# Reworking a minibinder against riboflavin kinase

The target was riboflavin kinase from Candidatus Woesearchaeota: MKITGIVFSGLKEASVYMRMPEYKEKFNSALGFVPFEGTLNLKISDEDTLQVAKLEPITIEGFSIGEKKFGAVTCHKVIVAGKKCAIIVAENSRYKKYNISAIEIAAPVSMREYLNVKDGDSVEVELLGI

The starting binder was a 77-residue helical minibinder: SNEDIIDLSEMSADELIQVLDLVIKRADGTFEMTPETREKLNSLLEKVNKRLGLNLTFEEFDEIIQSLAEEELAAQQ

Folding the sequences together gives this model.
């Protein structure tokens, strides 16, 4: 199943996790790639938000290193322009909390650069496991 | 609470994302008041006042954002 999203400058909450070295190997093990240190934020329809919610989750459980605590992260494998990517949902996702129909996509490269897209451009996402 | 002053459910998605971005930046200590961010705050305030039928001053709006950020930090502890 394919959905269309509109690129926008979103909350970039998942990109914080992409920059943390403590998560890099966990992402690599879960997804099969180490994410680029940014995410592609897409506005999607309310109907497509419901489809994304049905995707098979891959959960990176929360953990601690010393006194530092690291939250859980849910991933959903997707394909964007033939490239293996993932939708990333942080434990305290504001998009989820406030019912905002938007997603963040992690990839092994900058998807803005790879796709040569900017805010307002359309991006197609292939949902897997539906 | 600050939800009683600003009803987040009545904001557009764009306005809500901008408010949440400010709250998150204040909460994690990355917010800086510059001429550019002040202008963005004034533009957002104007839209919020119009949509919600409010007459908040810049200072009142800034205090609300700061209070939401402090609530966010407290909830993480």
């Amino acid at each position: 199943m394919k959905i269309t999203g509109i690129v926008f400058s979103g909350l970039k909450e998942a990109s914080v996790y992409m920059r943390m070295p403590e998560y890099k190997e966990k992402f690599n093990s879960a997804l099969g790639f180490v994410p680029f240190e940014g995410t592609l934020n897409l506005k999607i329809s309310d109907e497509d938000t419901l489809q994304v919610a049905k995707l098979e989750p891959i959960t990176i459980e929360g953990f601690s290193i010393g006194e530092k605590k690291f939250g859980a992260v849910t991933c959903h494998k997707v394909i964007v322009a033939g490239k293996k990517c993932a939708i990333i949902v942080a434990e305290n996702s504001r998009y989820k909390k406030y019912n905002i129909s938007a997603i963040e996509i992690a990839a092994p490269v900058s998807m803005r650069e790879y796709l040569n897209v900017k805010d307002g451009d359309s991006v197609e996402v292939e949902l897997l496991g539906i | 609470s600050n939800e009683d002053i600003i009803d987040l459910s009545e904001m557009s998605a764009d306005e809500l994302i901008q408010v949440l971005d400010l709250v998150i930046k204040r909460a994690d200590g990355t917010f800086e008041m510059t001429p550019e961010t002040r202008e963005k705050l004034n533009s957002l305030l104007e839209k919020v006042n119009k949509r919600l039928g409010l007459n908040l001053t810049f200072e009142e709006f800034d205090e609300i954002i700061q209070s939401l950020a402090e609530e966010e930090l407290a909830a993480q502890q």

The site on the target comprised two loop segments, one with Phe8, Ser9, Gly10, Leu11 and Glu13, the other with Asn99, Ile100 and Ser101. A strand supplied Lys43, and Arg94, Lys97 and Tyr98 were helical.

Every structure and outcome here was computed, and none was confirmed by experiment. Each design applied its swaps to the running best, initially the starting binder, which had no reliable predicted pose on the target.

## The binder's helices and the target's Leu11 and Arg94

Design 1 made the swaps Leu8→Ile/Leu16→Tyr/Ile17→Gln/Asp21→Asn. Computed against the running best, it was negative for binding. Binder position 8 lay in a loop and the others in helix 1. Neither version could be placed confidently on the target, so no contact explained the drop. The swaps were discarded.

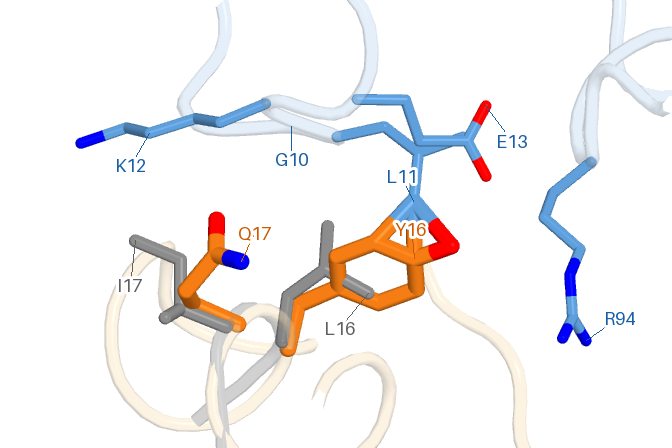
Ile17→Gln and Leu16→Tyr near target Gly10, Leu11, Lys12, Glu13 and Arg94, with the old binder laid onto the new pose, old side chains gray, new ones orange and target residues blue. Each close-up shows one of several predicted models, with close polar atoms joined by dashes; the text goes by what most predictions agree on, which may be fewer bonds.

Design 2 tried Val48→Ile, and predicted affinity stayed about flat. One extra carbon in helix 2 left the pose as uncertain as before, and the starting binder remained the running best.

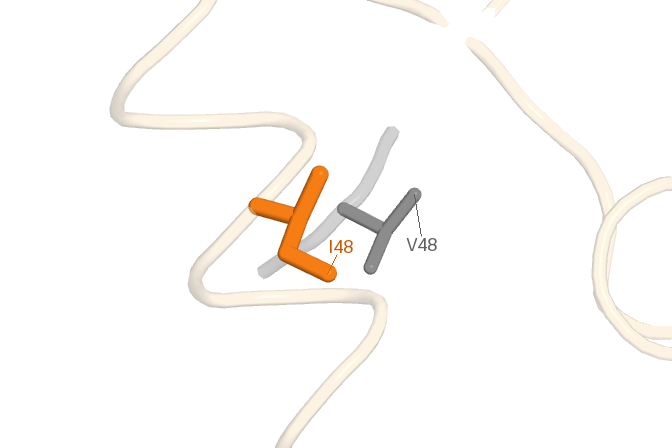
Val48→Ile, with no target residue close enough to draw.

Design 3, Glu10→Lys/Asp21→Gln/Ala75→Glu, was a predicted improvement on the running best. A defined pose emerged, with Gln21 in binder helix 1 hydrogen-bonding to the backbone of target Ser9 and Gly10. Glutamine reaches farther than aspartate and can donate hydrogen bonds, which plausibly suited that loop. Binder Glu75 in helix 3 formed a salt bridge with target Lys97, while Lys10 in the binder's loop found no steady partner. All three swaps were kept, their separate shares unknown.

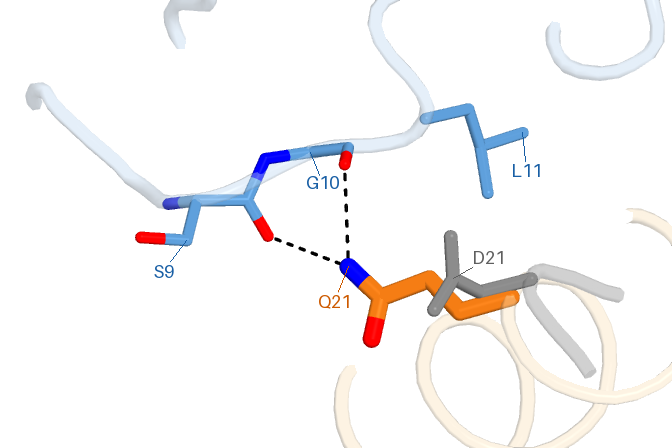
Asp21→Gln with target Ser9, Gly10 and Leu11.

Design 4 combined Leu20→Trp/Glu72→Asp/Glu75→Arg, and the computed result was strongly negative for binding. Binder Leu20 had rested against target Leu11 and Tyr98. Binder Glu72 had paired with target Arg94 and Lys97 and hydrogen-bonded to Tyr98, while binder Glu75 also paired with that lysine. Afterwards no reliable pose remained. The bulky ring, the shortened acid or the reversed charge could each have been responsible, and none was kept.

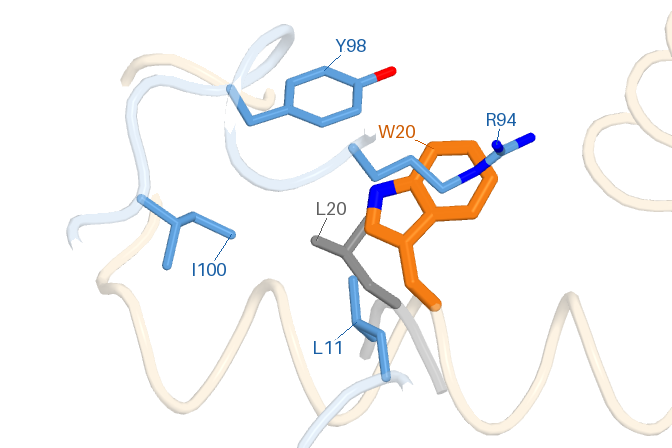
Leu20→Trp with target Leu11, Arg94, Tyr98 and Ile100.

Design 5 made the single swap Ile24→Asp, and predicted affinity went up. In helix 1, the isoleucine had packed against target Leu11 and Arg94. The aspartate formed a salt bridge with that arginine instead, suggesting that matching its charge was worth more than nonpolar contact. Binder Leu16 also gained packing against target Tyr98, while binder Glu75 lost its bridge to target Lys97. Asp24 was carried forward.

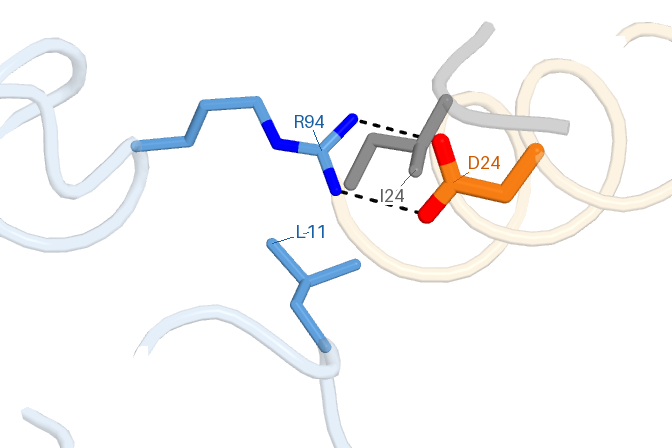
Ile24→Asp with target Leu11 and Arg94.

Design 6, Leu16→Met/Leu20→Ile/Gln21→Thr/Glu72→Asp, was modelled as a large regression and was dropped. Binder Leu16 had contacted target Tyr98 and Ile100, binder Leu20 had contacted target Leu11 and Tyr98, and binder Gln21 had bonded to the target's loop backbone. Binder Glu72 by then only grazed target Arg94. The new pose was too uncertain to read, but reshaping three contact residues on helix 1 at once may have spoiled the fit.

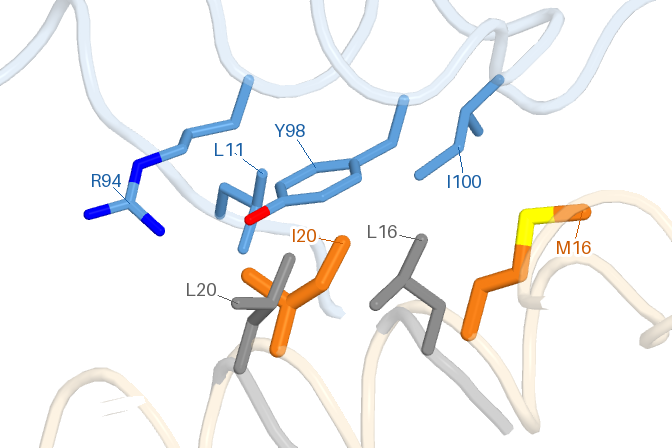
Leu20→Ile and Leu16→Met with target Leu11, Arg94, Tyr98 and Ile100.

Design 7 carried Ile6→Val/Asp24→Ile/Thr30→Ser/Gln66→Glu and came out negative for predicted binding. Binder positions 6, 30 and 66 had no steady target contact before or after. Isoleucine at 24 gave up the salt bridge and returned to packing against target Leu11 and Arg94, while binder Glu75 regained target Lys97. This mirrored design 5, making the loss of Asp24 the likeliest cause. The running best stood.

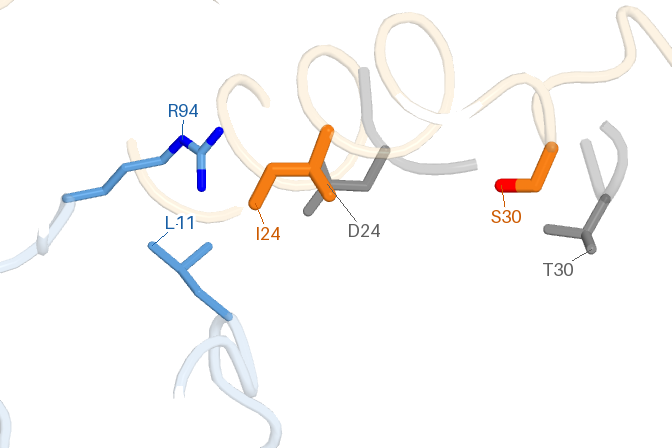
Asp24→Ile and Thr30→Ser with target Leu11 and Arg94.

Design 8 introduced Val19→Phe, and predicted affinity rose. Neither side chain at this helix 1 position touched the target steadily, so the contacts did not explain the gain. The larger ring might have altered packing within the binder, though that was only a guess. Phe19 was kept.

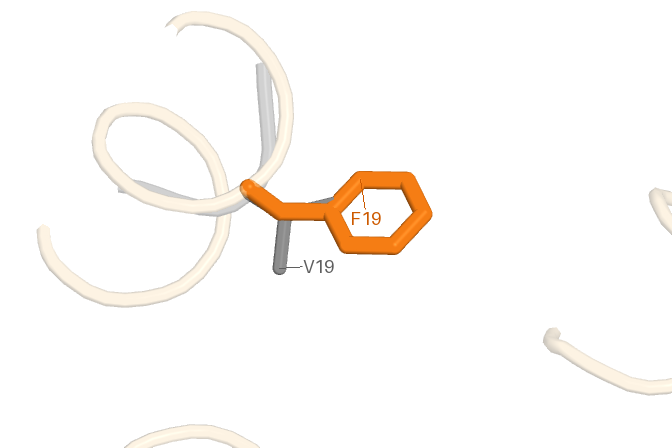
Val19→Phe, with no target residue near enough to show.

## Helix 1, the loop before it and the target's Tyr98 to Ser101

Design 9, Leu8→Met/Ala13→Phe/Leu16→Ile/Gln21→Ala, was a predicted regression. Binder Met8 still lay against target Tyr98. Where the alanine at 13 had only brushed target Ile100, phenylalanine packed against target Phe8, Lys43, Ile100 and Ala102. However, binder Ile16 kept only target Ile100, and binder Ala21 lost the backbone hydrogen bonds.

The pose also shifted. Binder Glu3 gained a bridge to target Lys97, binder Asp14 lost one to target Lys43, and binder Leu20 left target Arg94. The added nonpolar contact apparently did not cover the losses, and the set was rejected.

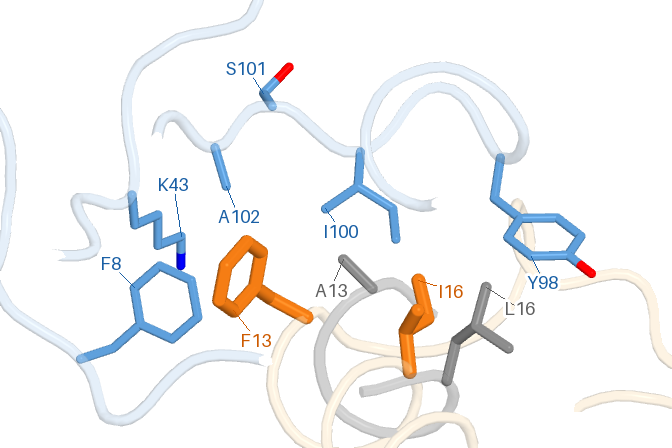
Ala13→Phe and Leu16→Ile with target Phe8, Lys43, Tyr98, Ile100, Ser101 and Ala102.

Design 10 used Leu8→Ile/Ser9→Lys/Ala13→Asn/Leu16→Lys. Computed against the running best, it was positive for binding. In the binder's loop, Ile8 stayed against target Tyr98, Lys9 joined it there, and Glu3 gained a hydrogen bond to the same tyrosine. Binder Asn13 packed against target Ser101 and hydrogen-bonded to its backbone. Binder Lys16 bonded to the backbone of target Tyr98 and Asn99 while still contacting Ile100.

Lysine can pack with its carbon chain and donate hydrogen bonds with its tip, which may have suited this mixed surface. All four swaps went forward, with no single one shown to be responsible.

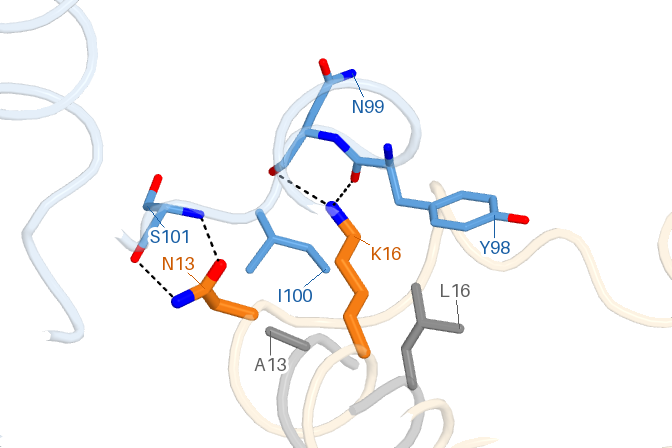
Leu16→Lys and Ala13→Asn with target Tyr98, Asn99, Ile100 and Ser101.

Design 11 tried Leu22→Phe/Ala27→Lys/Asp62→Ser, and predicted affinity was essentially flat. Binder positions 22 in helix 1 and 62 in helix 3 made no lasting target contact in either form. Binder Lys27 put a positive charge near target Arg94, and binder Glu3 lost its hydrogen bond to target Tyr98. Both looked unfavorable, yet no clear net cost appeared. The running best was unchanged.

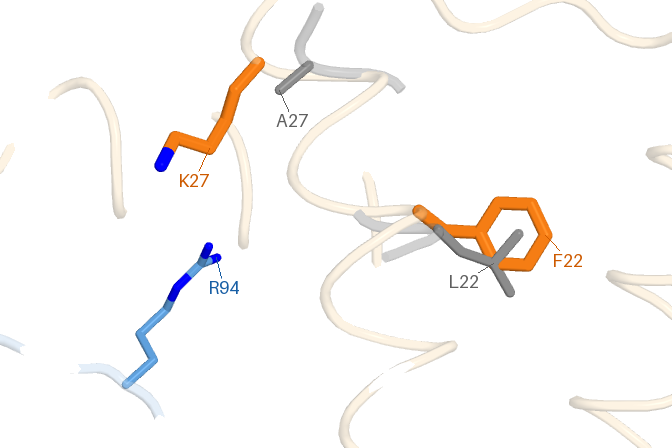
Ala27→Lys and Leu22→Phe with target Arg94.

Design 12, Lys9→Gly/Asp14→Asn/Leu20→Phe/Gln21→Asp, was modelled as a step back and was not kept. Without a side chain, binder Gly9 scarcely reached target Tyr98. Binder Asn14 reduced the salt bridge with target Lys43 to a hydrogen bond, and binder Asp21 lost the bond to the backbone of target Ser9. Phenylalanine at 20 retained target Leu11, Arg94 and Tyr98 and added Ile100, so the contacts pointed more toward the other three swaps, without clearing it.

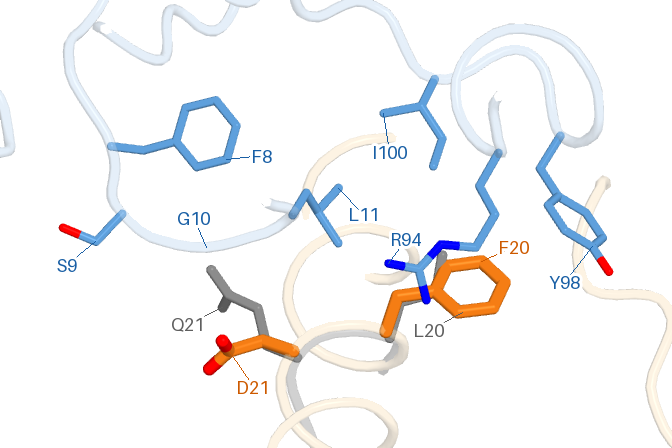
Leu20→Phe and Gln21→Asp with target Phe8, Ser9, Gly10, Leu11, Arg94, Tyr98 and Ile100.

Design 13 made Ile8→Leu/Ile17→Val/Leu20→Glu, with a strongly negative computed effect on binding. Binder Leu8 still met target Tyr98, while the smaller Val17 kept target Phe8 and Ile100 but lost Lys43. Binder Glu20 gained a salt bridge to target Arg94, yet also lay against target Leu11 and Tyr98, where shielding a charge from water was probably costly. Binder Lys9 and Asn13 lost their contacts with target Tyr98 and Ser101, respectively. The swaps were discarded.

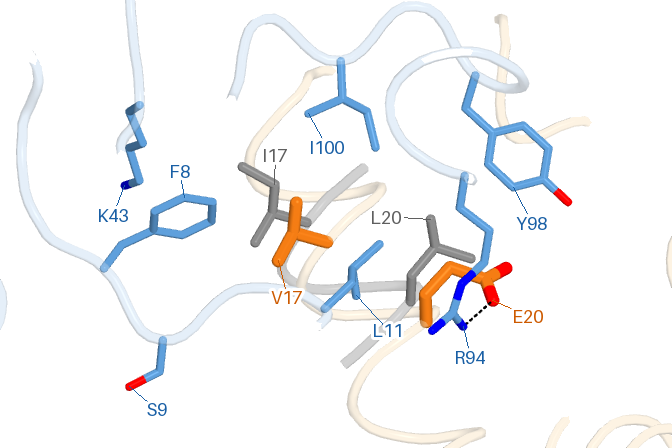
Leu20→Glu and Ile17→Val with target Phe8, Ser9, Leu11, Lys43, Arg94, Tyr98 and Ile100.

Design 14 combined Asn13→Asp/Asp14→Val/Lys16→Arg/Asp24→His, and predicted affinity fell sharply. The swaps removed the acids paired with target Lys43 and Arg94 and altered both side chains that had bonded to the backbone of target Tyr98, Asn99 and Ser101. No dependable pose survived. Disturbing so many polar contacts was a plausible cause, though the blame could not be divided. The running best held.

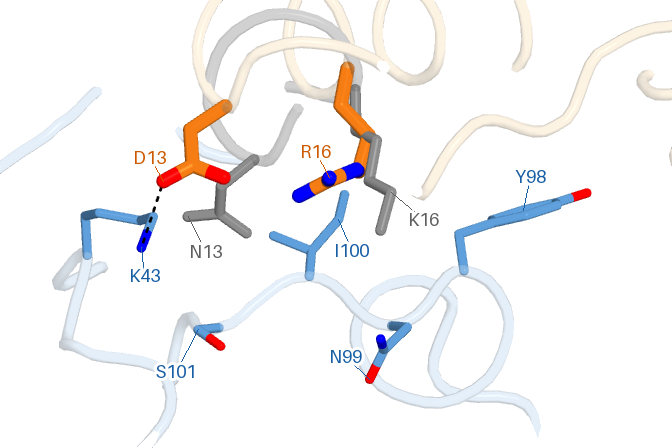
Lys16→Arg and Asn13→Asp with target Lys43, Tyr98, Asn99, Ile100 and Ser101.

## The binder's N-terminal loop and the ends of helix 1

Design 15, Asn2→Ile/Leu22→Phe/Ala27→Lys, was a predicted improvement and became the running best. Binder positions 2 and 22 had no steady target partner before or after, and Lys27 again sat near the like charge of target Arg94, so the contacts offered no explanation. Design 11 had shared two of these swaps without a gain. The difference could have come from adding Ile2 or from retaining binder Asp62.

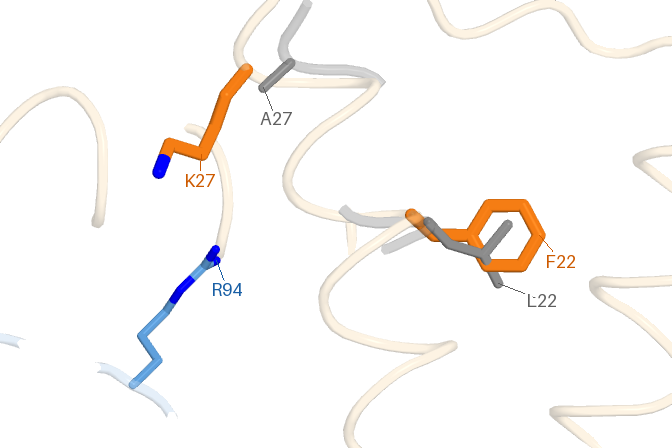
Ala27→Lys and Leu22→Phe, drawn with target Arg94.

Design 16 tested Ile8→Val alone, and the computed outcome was about flat for binding. Valine packed against target Tyr98 as isoleucine had, suggesting that this loop contact did not need the extra carbon. The binder kept Ile8.

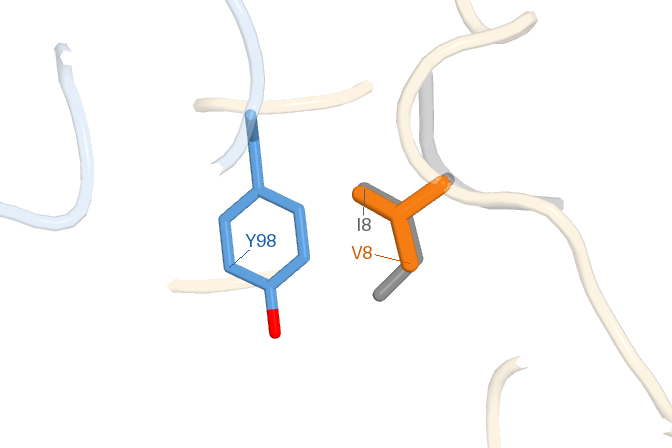
Ile8→Val with target Tyr98.

Design 17 tested Lys9→Arg, and predicted affinity stayed roughly level. Arginine preserved the packing against target Tyr98 and added a hydrogen bond to the backbone of target Lys97. Either long, basic side chain seemed to serve, and the extra bond brought no evident benefit. The binder kept Lys9.

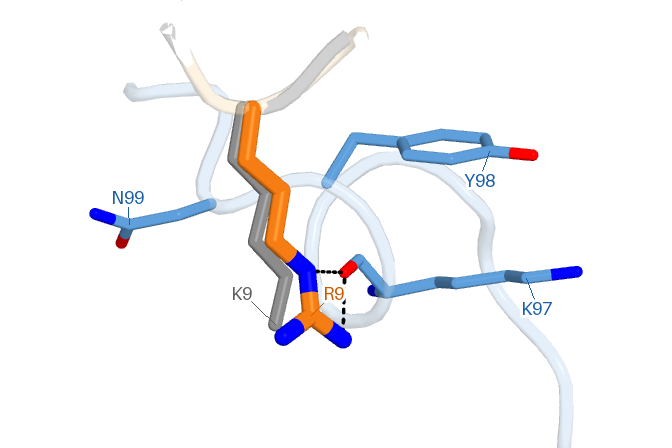
Lys9→Arg with target Lys97, Tyr98 and Asn99.

Design 18, Asp14→Glu/Lys27→Gly/Leu68→Val, was a predicted regression and was dropped. Binder Glu14 maintained the bridge to target Lys43, Gly27 removed the like charge near target Arg94, and Val68 in binder helix 3 lost only a glancing contact with target Tyr98. These contacts did not readily explain the result. Glycine might have destabilized helix 1, or the longer acid might have made a less favorable bridge.

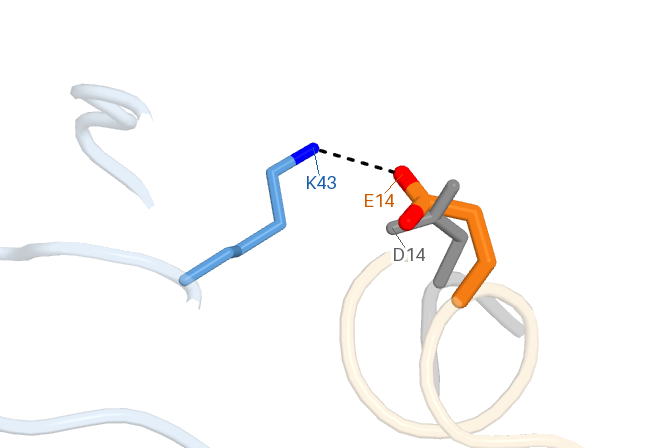
Asp14→Glu with target Lys43.

## The whole interface

Design 15 was the overall best, with a confidently modelled interface and far better predicted binding than the start. Its sequence was: SIEDIIDIKKMSNDEKIQFLQFVDKRKDGTFEMTPETREKLNSLLEKVNKRLGLNLTFEEFDEIIQSLAEEELAEQQ

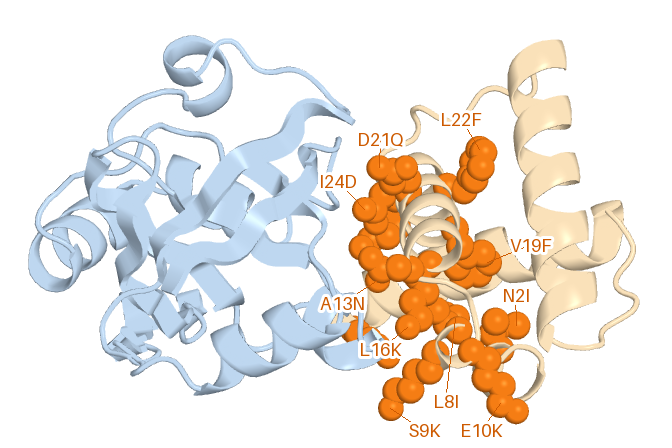
The whole final complex, with the target pale blue, the binder pale orange and side chains that differ from the start as orange spheres.

The predictions favored an interface carried by binder helix 1, with a nonpolar center: Ile17 against target Phe8, Lys43 and Ile100, and Leu20 against target Leu11, Arg94 and Tyr98. Around it they favored binder acids facing the target's basic residues, pairing Asp14 with Lys43, Asp24 and Glu72 with Arg94, and Glu3 with Lys97. Of these, only Asp24 was supported by a single swap, and it sat in the final model despite the nearby negative charge of target Glu13.

The models also favored hydrogen-bond donors that reached the target's backbone, namely binder Asn13, Lys16 and Gln21. Against target Tyr98, they accepted isoleucine or valine at binder position 8 and lysine or arginine at 9. Binder Phe19 helped predicted binding for reasons the contacts did not reveal.

The predictions argued against removing the acids at binder positions 14 and 24, shortening Gln21, or replacing Ile17 or Leu20, especially with a charge or a very bulky ring at 20. Those warnings came from grouped swaps and so were less certain for any one position. Added contacts did not reliably improve predicted binding, particularly when existing ones were lost along the way.